The target was a CENP-V/GFA domain-containing protein from Dothideomycetidae.

Target sequence: MAKGSCNCGEYKHEYSGEPVAVAICHCIPCIKTAGQNGSLNTLVKTDNLRPDSIPSTHTLRRESGKNVTYDICNTCGTIMTVRAEAMEGLTVFKTGTLDDPAEVEKHNKPVQEIFTRNRPSWCDAFPGCEQEEGQ

Starting minibinder sequence: PSPVVDRFLRRVRRAAGRGPPRLIALLFAALRNPDEFVRQLNGEEVNPEDVDRIIEIAQEILRRILNQ

Computed backbone of the complex, before any changes:
């Protein structure tokens, strides 16, 4: 059981069980929300993740009709989770929301990088990660 | 079958041969942002039917991995 929170502390979540995947994502939305170096995402079964409050949401409309929804702290704007319609029964949480650095080191080290075609020239491939160009 | 879907299936076979972490990376990319994934795969406009088919295939494979 690992606990996370938003920047202001008002929105909390916790997860149990093993992550399905832990990936650094370089897709365009991740670049825009987390910066040019991408963001670390932990993919879990939705039933293993329990938020303590109701977030604000923002939905990205996609040409495919398979939308992606961000769950955001009402007060400080921290993006806590990402719910993709294409990922039935699975939820992504932003690994950086985990409160305990030891938990991140022990159970949430990245295993994959995805959309690596978008990785900027100053970023080397993360050691030990499988590389998925996105193509 | 569509050439784009065939290209995806070749990527799946190649990734599966490299092992589960590589296959999961491919499936995660395809499901996390299907429109961008297909656009990068094909280099053309996104055809919704191809995106839908790739999503279905990716979902089925991931479901099988998670149930093993």
């Amino acid at each position: 059981m690992a606990k996370g929170s938003c920047n202001c502390g008002e929105y909390k979540h916790e997860y149990s069980g093993e992550p399905v995947a832990v990936a650094i994502c370089h897709c365009i939305p991740c670049i825009k929300t987390a910066g040019q170096n991408g963001s670390l995402n932990t993919l879990v079964k939705t039933d293993n993740l329990r938020p303590d409050s109701i977030p604000s949401t923002h939905t990205l409309r996609r040409e495919s009709g398979k939308n992606v929804t961000y769950d955001i702290c009402n007060t400080c704007g921290t993006i806590m989770t990402v719910r993709a319609e294409a990922m039935e029964g699975l939820t992504v949480f932003k690994t950086g929301t985990l409160d305990d650095p030891a938990e991140v080191e022990k159970h949430n080290k990245p295993v994959q990088e995805i959309f690596t075609r978008n990785r900027p020239s100053w970023c080397d491939a993360f050691p030990g990660c499988e590389q998925e160009e996105g193509q | 079958p569509s050439p784009v879907v065939d290209r995806f299936l070749r990527r799946v076979r190649r990734a599966a041969g490299r092992g589960p972490p590589r296959l999961i990376a491919l499936l995660f990319a395809a499901l996390r942002n299907p429109d961008e994934f297909v656009r990068q795969l094909n280099g053309e406009e996104v055809n919704p039917e191809d995106v839908d088919r790739i999503i279905e295939i990716a979902q089925e494979i991931l479901r099988r991995i998670l149930n093993q």

The structures and the effects of all mutations were inferred by computational prediction, not measured.

The first design, R22N/E36Q, came out behind the starting binder in the prediction. In helix 2, R22 had formed a salt bridge with target E132, whereas the shorter, neutral asparagine only grazed the surface. In helix 3, Q36 kept the glutamate's hydrogen bond to the backbone of target I28 but lost the one to target N118. Either loss could have mattered, and the starting sequence remained the parent, the design on which further mutations were made.

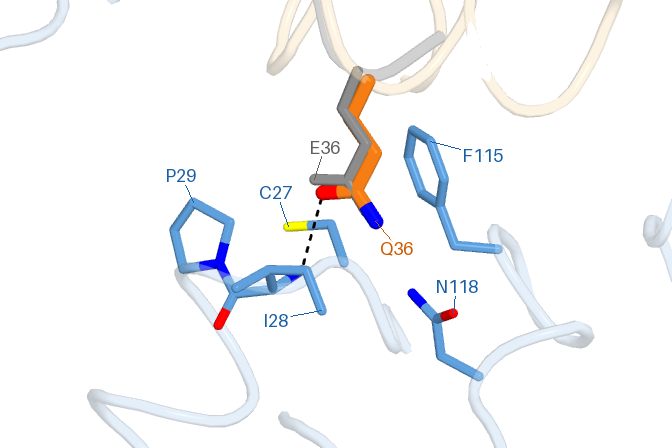
E36Q beside target C27, I28, F115 and N118, with the old side chain in gray, the new one in orange and target residues in blue. Throughout, dashed lines are the polar contacts of just the one model drawn; the text follows the consensus of the predictions, so the two can differ.

R11A/D35Q was expected to reduce affinity. Alanine in helix 1 gave up the arginine's salt bridge with target E132 and its hydrogen bond to the backbone of Q135. In helix 3, D35 had hydrogen-bonded to target S64 and to the backbone of the E63–S64 loop. Glutamine relieved the like-charge pairing with E63 but made none of these bonds, perhaps because it was too long for so close an approach.

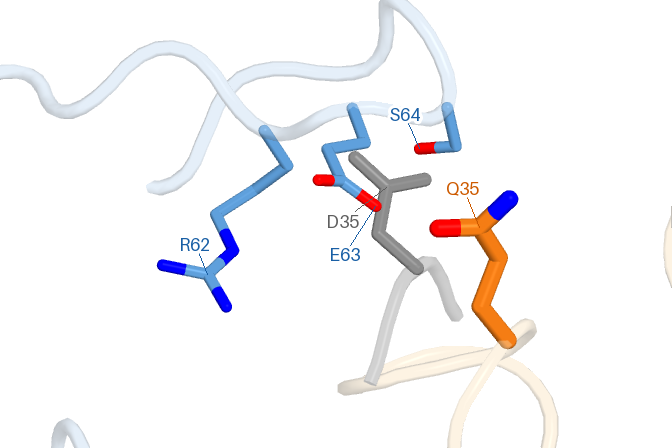
D35Q with target R62, E63 and S64.

I24L/I55V outperformed the parent in silico and replaced it. Position 24, in helix 2, remained at the fringe of the interface, while the smaller valine in helix 4 kept the isoleucine's contacts with target K66 and A86. Binder P34 now also packed against target K66, and binder D52 formed a salt bridge with it, although binder R39 lost its bridge to target E63. A subtle reseating around the lysine may have helped, but the mutated residues' own contacts did not explain the gain.

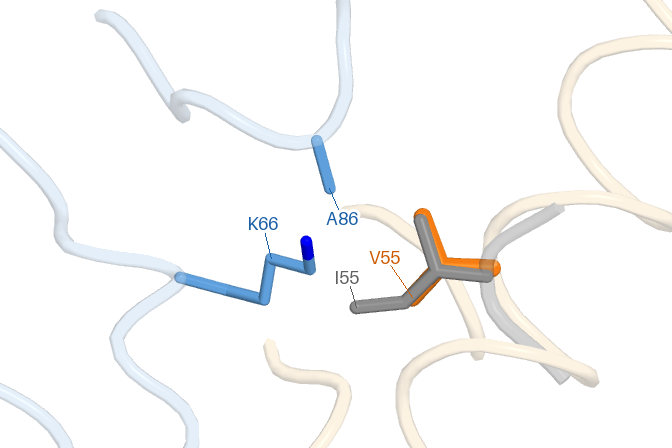
I55V with target K66 and A86.

D35R/Q40E fell far behind the new parent in the prediction. R35 formed a salt bridge with target E63 but surrendered the aspartate's hydrogen bonds to that loop. Further along helix 3, Q40 had hydrogen-bonded to target N118 and, through its backbone, to R117; glutamate kept neither bond. One new charge pair apparently could not make up for disruption at both sites.

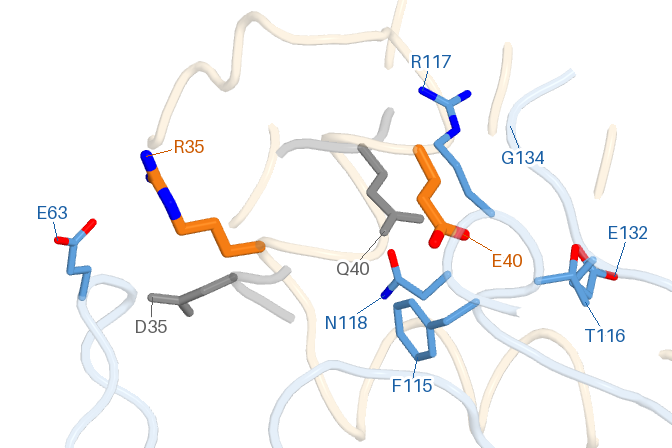
Q40E and D35R with target E63, F115, R117, N118 and G134.

R11D/F37Y underperformed in silico. Aspartate removed the salt bridge to target E132 and placed a negative charge toward the target's acidic C-terminal segment. In helix 3, Y37 still packed against target F115 and also reached G134 and Q135, but the backbone hydrogen bond between binder L41 and target G134 disappeared. The parent was retained.

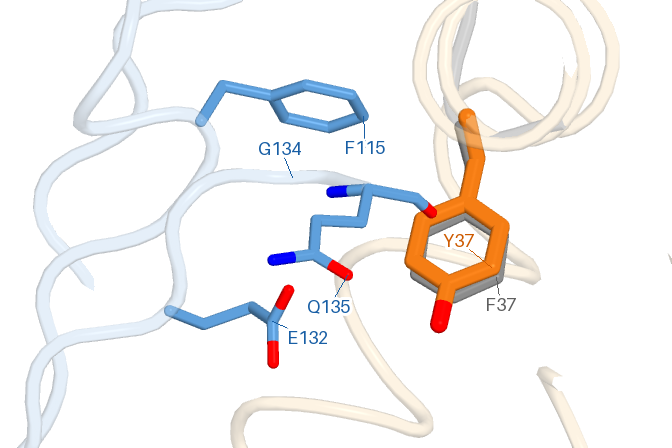
F37Y with target F115, G134 and Q135.

P21K/D35H was expected to reduce affinity sharply. The backbone of P21, in helix 2, had hydrogen-bonded to target Q112, and lysine lost this bond, possibly because proline's rigidity had helped to position it. H35 lay against target E63 and S64 without reproducing the aspartate's hydrogen bonds.

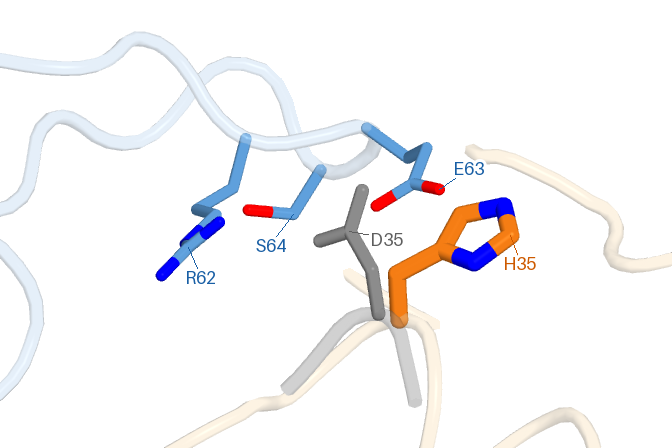
D35H with target R62, E63 and S64.

With A25L/Q40E, the binder came out behind in the prediction. The bulkier leucine in helix 2 contacted target Q112, as alanine had. This time E40 formed a salt bridge with target R117, though the glutamine's hydrogen bonds were again absent. The binder also shifted on the target, and its R11 and P21 lost their bonds to E132 and Q112, suggesting that the new arrangement came at the expense of contacts elsewhere.

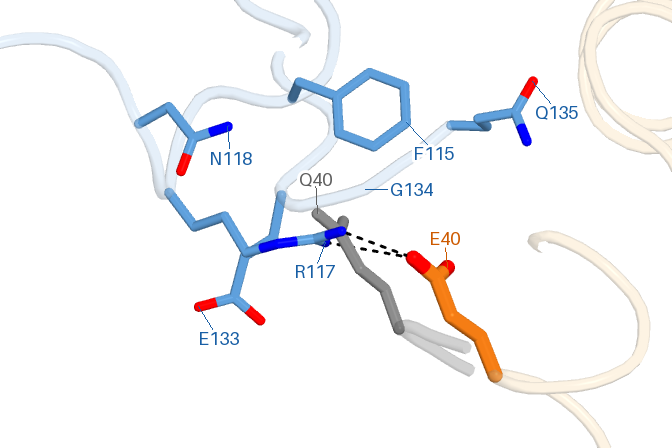
Q40E with target F115, R117, N118 and G134.

L31Q/E36Q underperformed the parent by a wide margin in silico. Q31, in helix 2, stayed against target A86 and M87 and added a hydrogen bond to the A86 backbone, but it put a polar amide on a nonpolar patch. Q36 once more lost the bond to target N118, and the nearby hydrogen bonds of binder Q40 went too. The carboxylate at position 36 may therefore have helped organize this polar cluster.

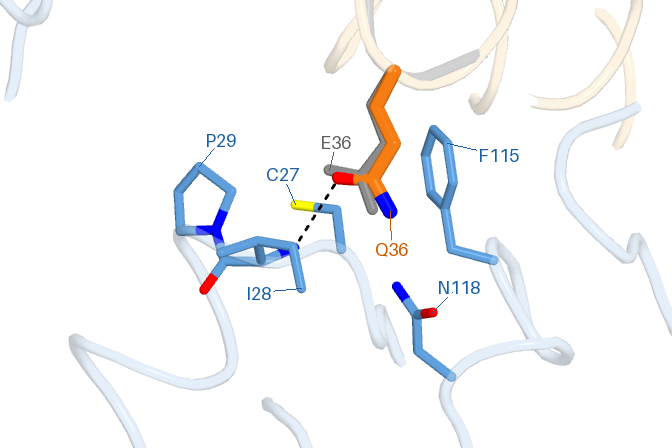
E36Q with target C27, I28, F115 and N118.

A large drop in affinity was predicted for L24I/E36L. The first mutation restored the original isoleucine, which made only marginal contact. L36 could rest against target F115 and Q135, but its hydrocarbon side chain could not hydrogen-bond to the I28 backbone or to N118, and the binder moved. As with glutamine, the result was consistent with a need for both of the glutamate's bonds.

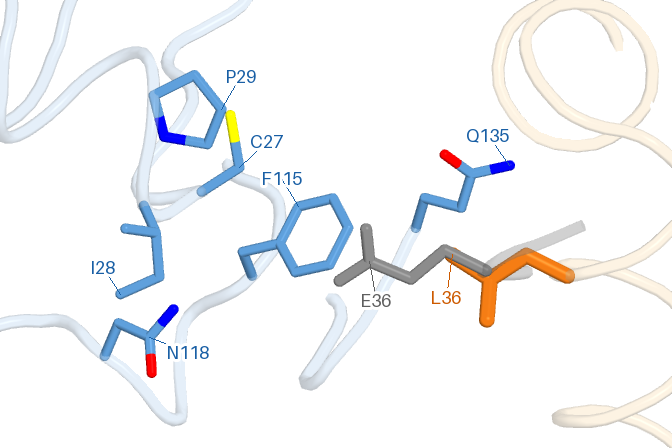
E36L with target I28, F115, N118 and Q135.

L26R/R32M, with both mutations in helix 2, came out behind in the prediction. R26 turned a packing contact with target E132 into a salt bridge. M32 removed a positive charge near target K94 and packed against V82, M87 and V92. Both changes looked chemically favorable, but binder R22 lost its bridge to E132, pairing with E130 instead, and binder F28 lost contact with target I114. The contacts gave no clear explanation for the net loss.

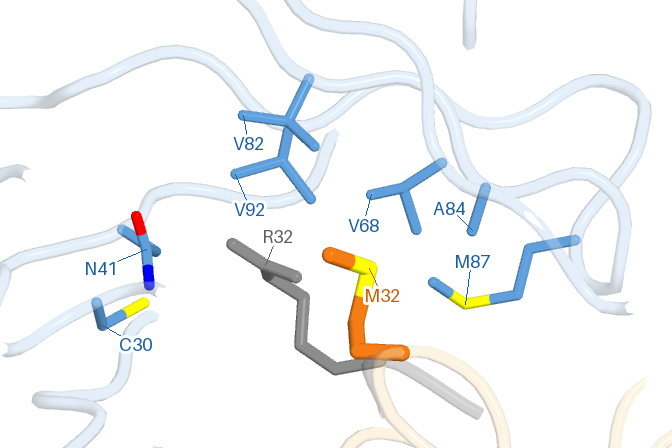
R32M with target V82, M87 and V92.

L31Y/L66Q was expected to reduce affinity severely, and the binder could no longer be placed on the target with confidence. In the parent, L31 had covered target A86 and M87, while L66 in helix 4 had covered V20 and L90. A bulky tyrosine at one site and a polar glutamine at the other may have spoiled this hydrophobic packing, though no reliable structure was available to show it.

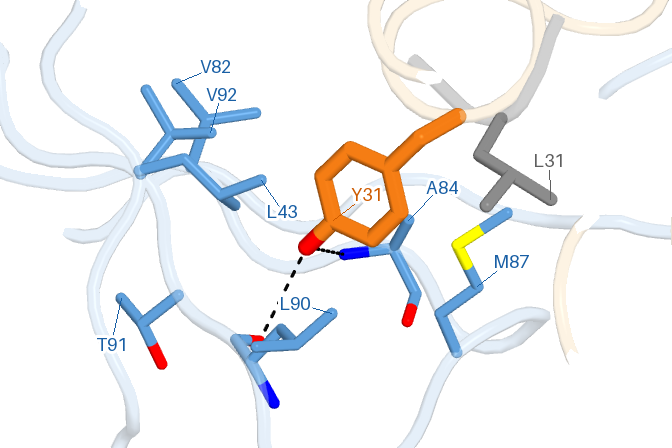
L31Y with target L43, M87, L90 and V92.

F37Y/V51N underperformed in silico. Tyrosine preserved the contact with target F115, but the backbone bond from binder L41 to target G134 was missing, as it had been with F37Y before. In helix 4, N51 made much less contact with target S64 than valine had. The added polar groups found no hydrogen-bonding partners on the target, which may have counted against them.

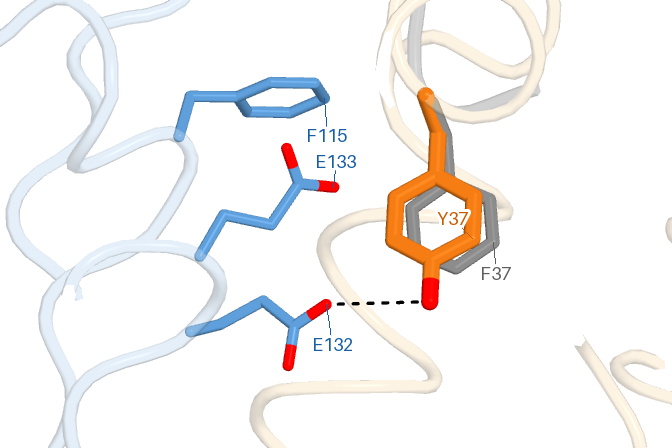
F37Y with target F115, E132 and E133.

R22A/L62M was expected to enhance affinity and became the parent. Alanine still packed against target E130, despite giving up the arginine's bonds to E132 and the Q131 backbone. In helix 4, the flexible methionine kept the leucine's contact with target L90, and binder Q59 gained packing against target E88. The source of the gain was unclear, but the salt bridge at position 22 was evidently dispensable in this combination.

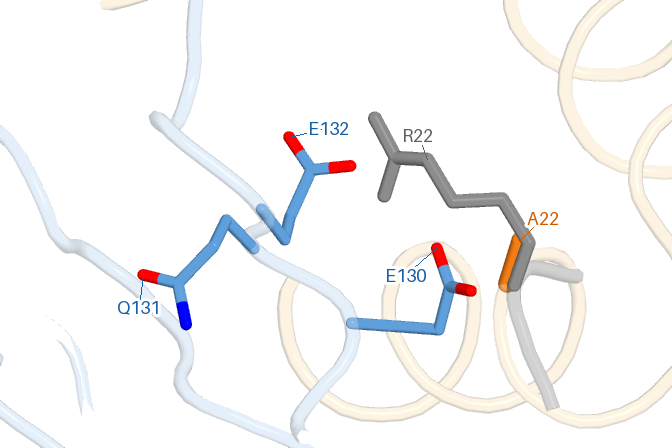
R22A with target E130, Q131 and E132.

The prediction placed P21R/A25F behind this parent. Arginine made no lasting contact, losing the proline's packing on target V111 and its backbone bond to Q112. F25 spread across target V111, Q112 and E130, but binder R18 and A22 lost their contacts with E130. As with leucine earlier, extra bulk at position 25 may have displaced other contacts.

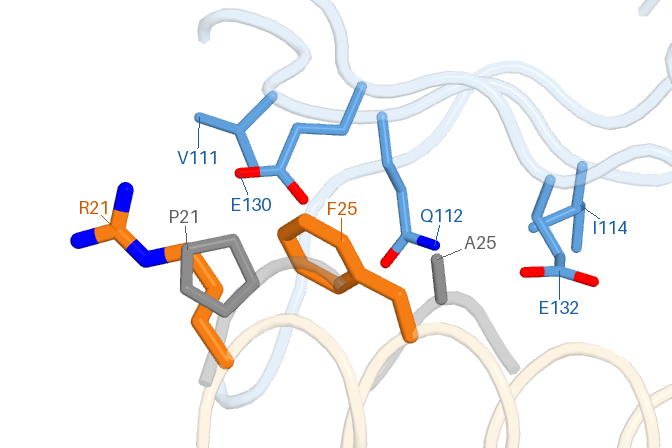
A25F and P21R with target V111, Q112 and E130.

F28L/R63Y was expected to reduce affinity. F28, in helix 2, had filled a hydrophobic site formed by target A21, A23, L43, M87, V92 and I114, of which leucine reached only A21. In helix 4, Y63 exchanged a salt bridge with target E88 for a hydrogen bond to its backbone and packing on L90. The underfilled hydrophobic site was a plausible cause, although the two effects could not be separated.

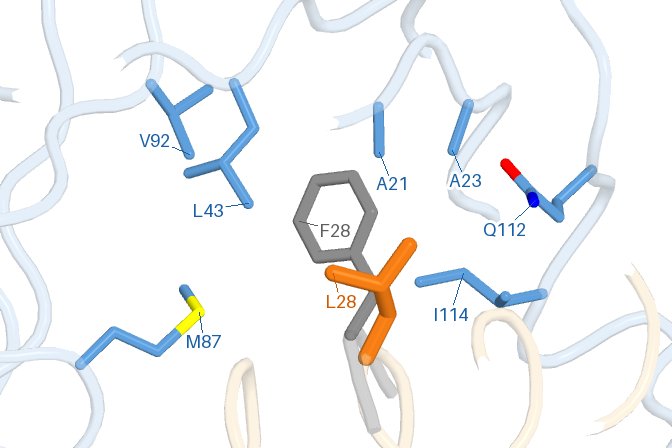
F28L with target A21, A23, L43, M87, V92 and I114.

L26V/D35H came out far behind in the prediction. L26 had only brushed target E132, so valine's withdrawal from the interface removed little direct contact. H35 hydrogen-bonded to target E63 but lost the aspartate's bonds to S64 and the loop backbone, while binder P34 and V51 lost their packing on target K66 and S64. This again suggested that the compact aspartate helped seat the binder against the loop.

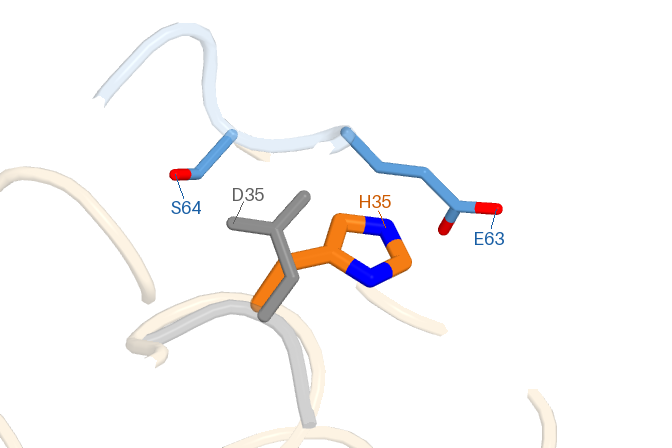
D35H with target E63 and S64, the old binder superimposed on the new pose.

F28M/Q59M underperformed in silico. Within the hydrophobic site, methionine contacted only target A23, suggesting that it, like leucine, was a poor substitute for a broad aromatic ring. In helix 4, M59 could not maintain the glutamine's hydrogen bond to the backbone of target A86 and made only glancing contacts.

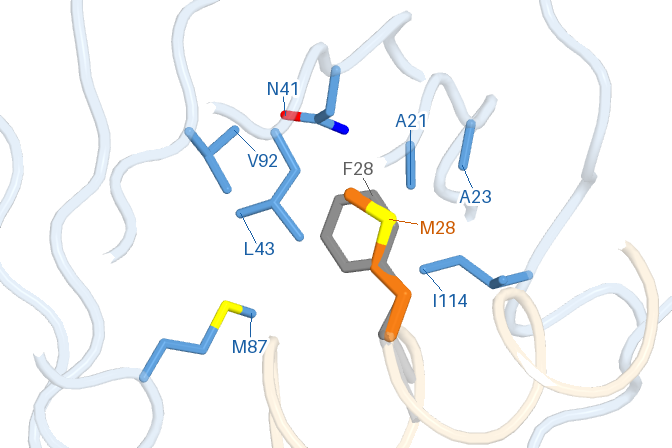
F28M with target A21, A23, L43, M87, V92 and I114.

V46L/P48V came out ahead in the prediction and was kept. Neither original residue had made a stable contact with the target. L46, in the loop before helix 4, now packed against target E63, and V48, early in that helix, against target S64. Binder R39 regained its salt bridge with E63, and binder E44 formed one with target R117. Together the mutations appeared to extend the interface while preserving the hydrogen bonds of binder D35.

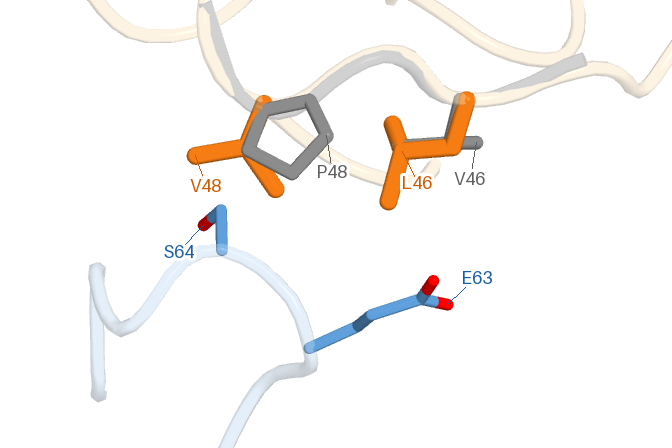
P48V and V46L with target E63 and S64.

This was the best design overall. It carried R22A/I24L/V46L/P48V/I55V/L62M, had a confidently modelled interface and was expected to have much higher affinity than the starting binder.

Final sequence: PSPVVDRFLRRVRRAAGRGPPALLALLFAALRNPDEFVRQLNGEELNVEDVDRIVEIAQEIMRRILNQ

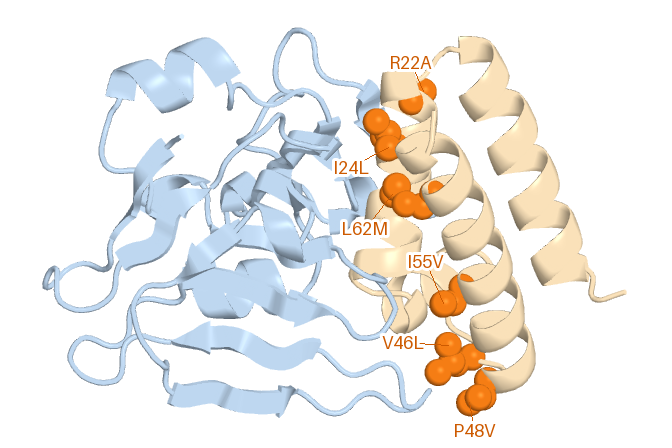
The final complex, with the target in pale blue, the binder in pale orange and the side chains that differ from the start as orange spheres.

The predictions favored a hydrophobic center held in register by specific polar contacts, although mutations were always paired, so each position's role remains an inference. At the center, they favored phenylalanine at binder position 28, reaching from target A21 and A23 to L43, M87, V92 and I114. Around it lay aliphatic side chains: binder L31 on target A86 and M87, and binder M62 and L66 on target L90. The favored polar anchors were binder D35 at the target's E63–S64 loop, E36 at its I28 backbone and N118, and Q40 at N118. The best design also kept binder P21 and a small A25 against target Q112, F37 against F115, and arginines at 11 and 63 opposite E132 and E88.

The predictions disfavored designs that replaced the central aromatic ring, lengthened the side chain at 35, neutralized 36, crowded 25 or made the nonpolar contacts polar. A new salt bridge generally did not compensate for lost hydrogen bonds. The predicted gains came from modest, nonpolar substitutions around the rim, including added packing on the target's E63–S64 loop, that left the center and its anchors intact.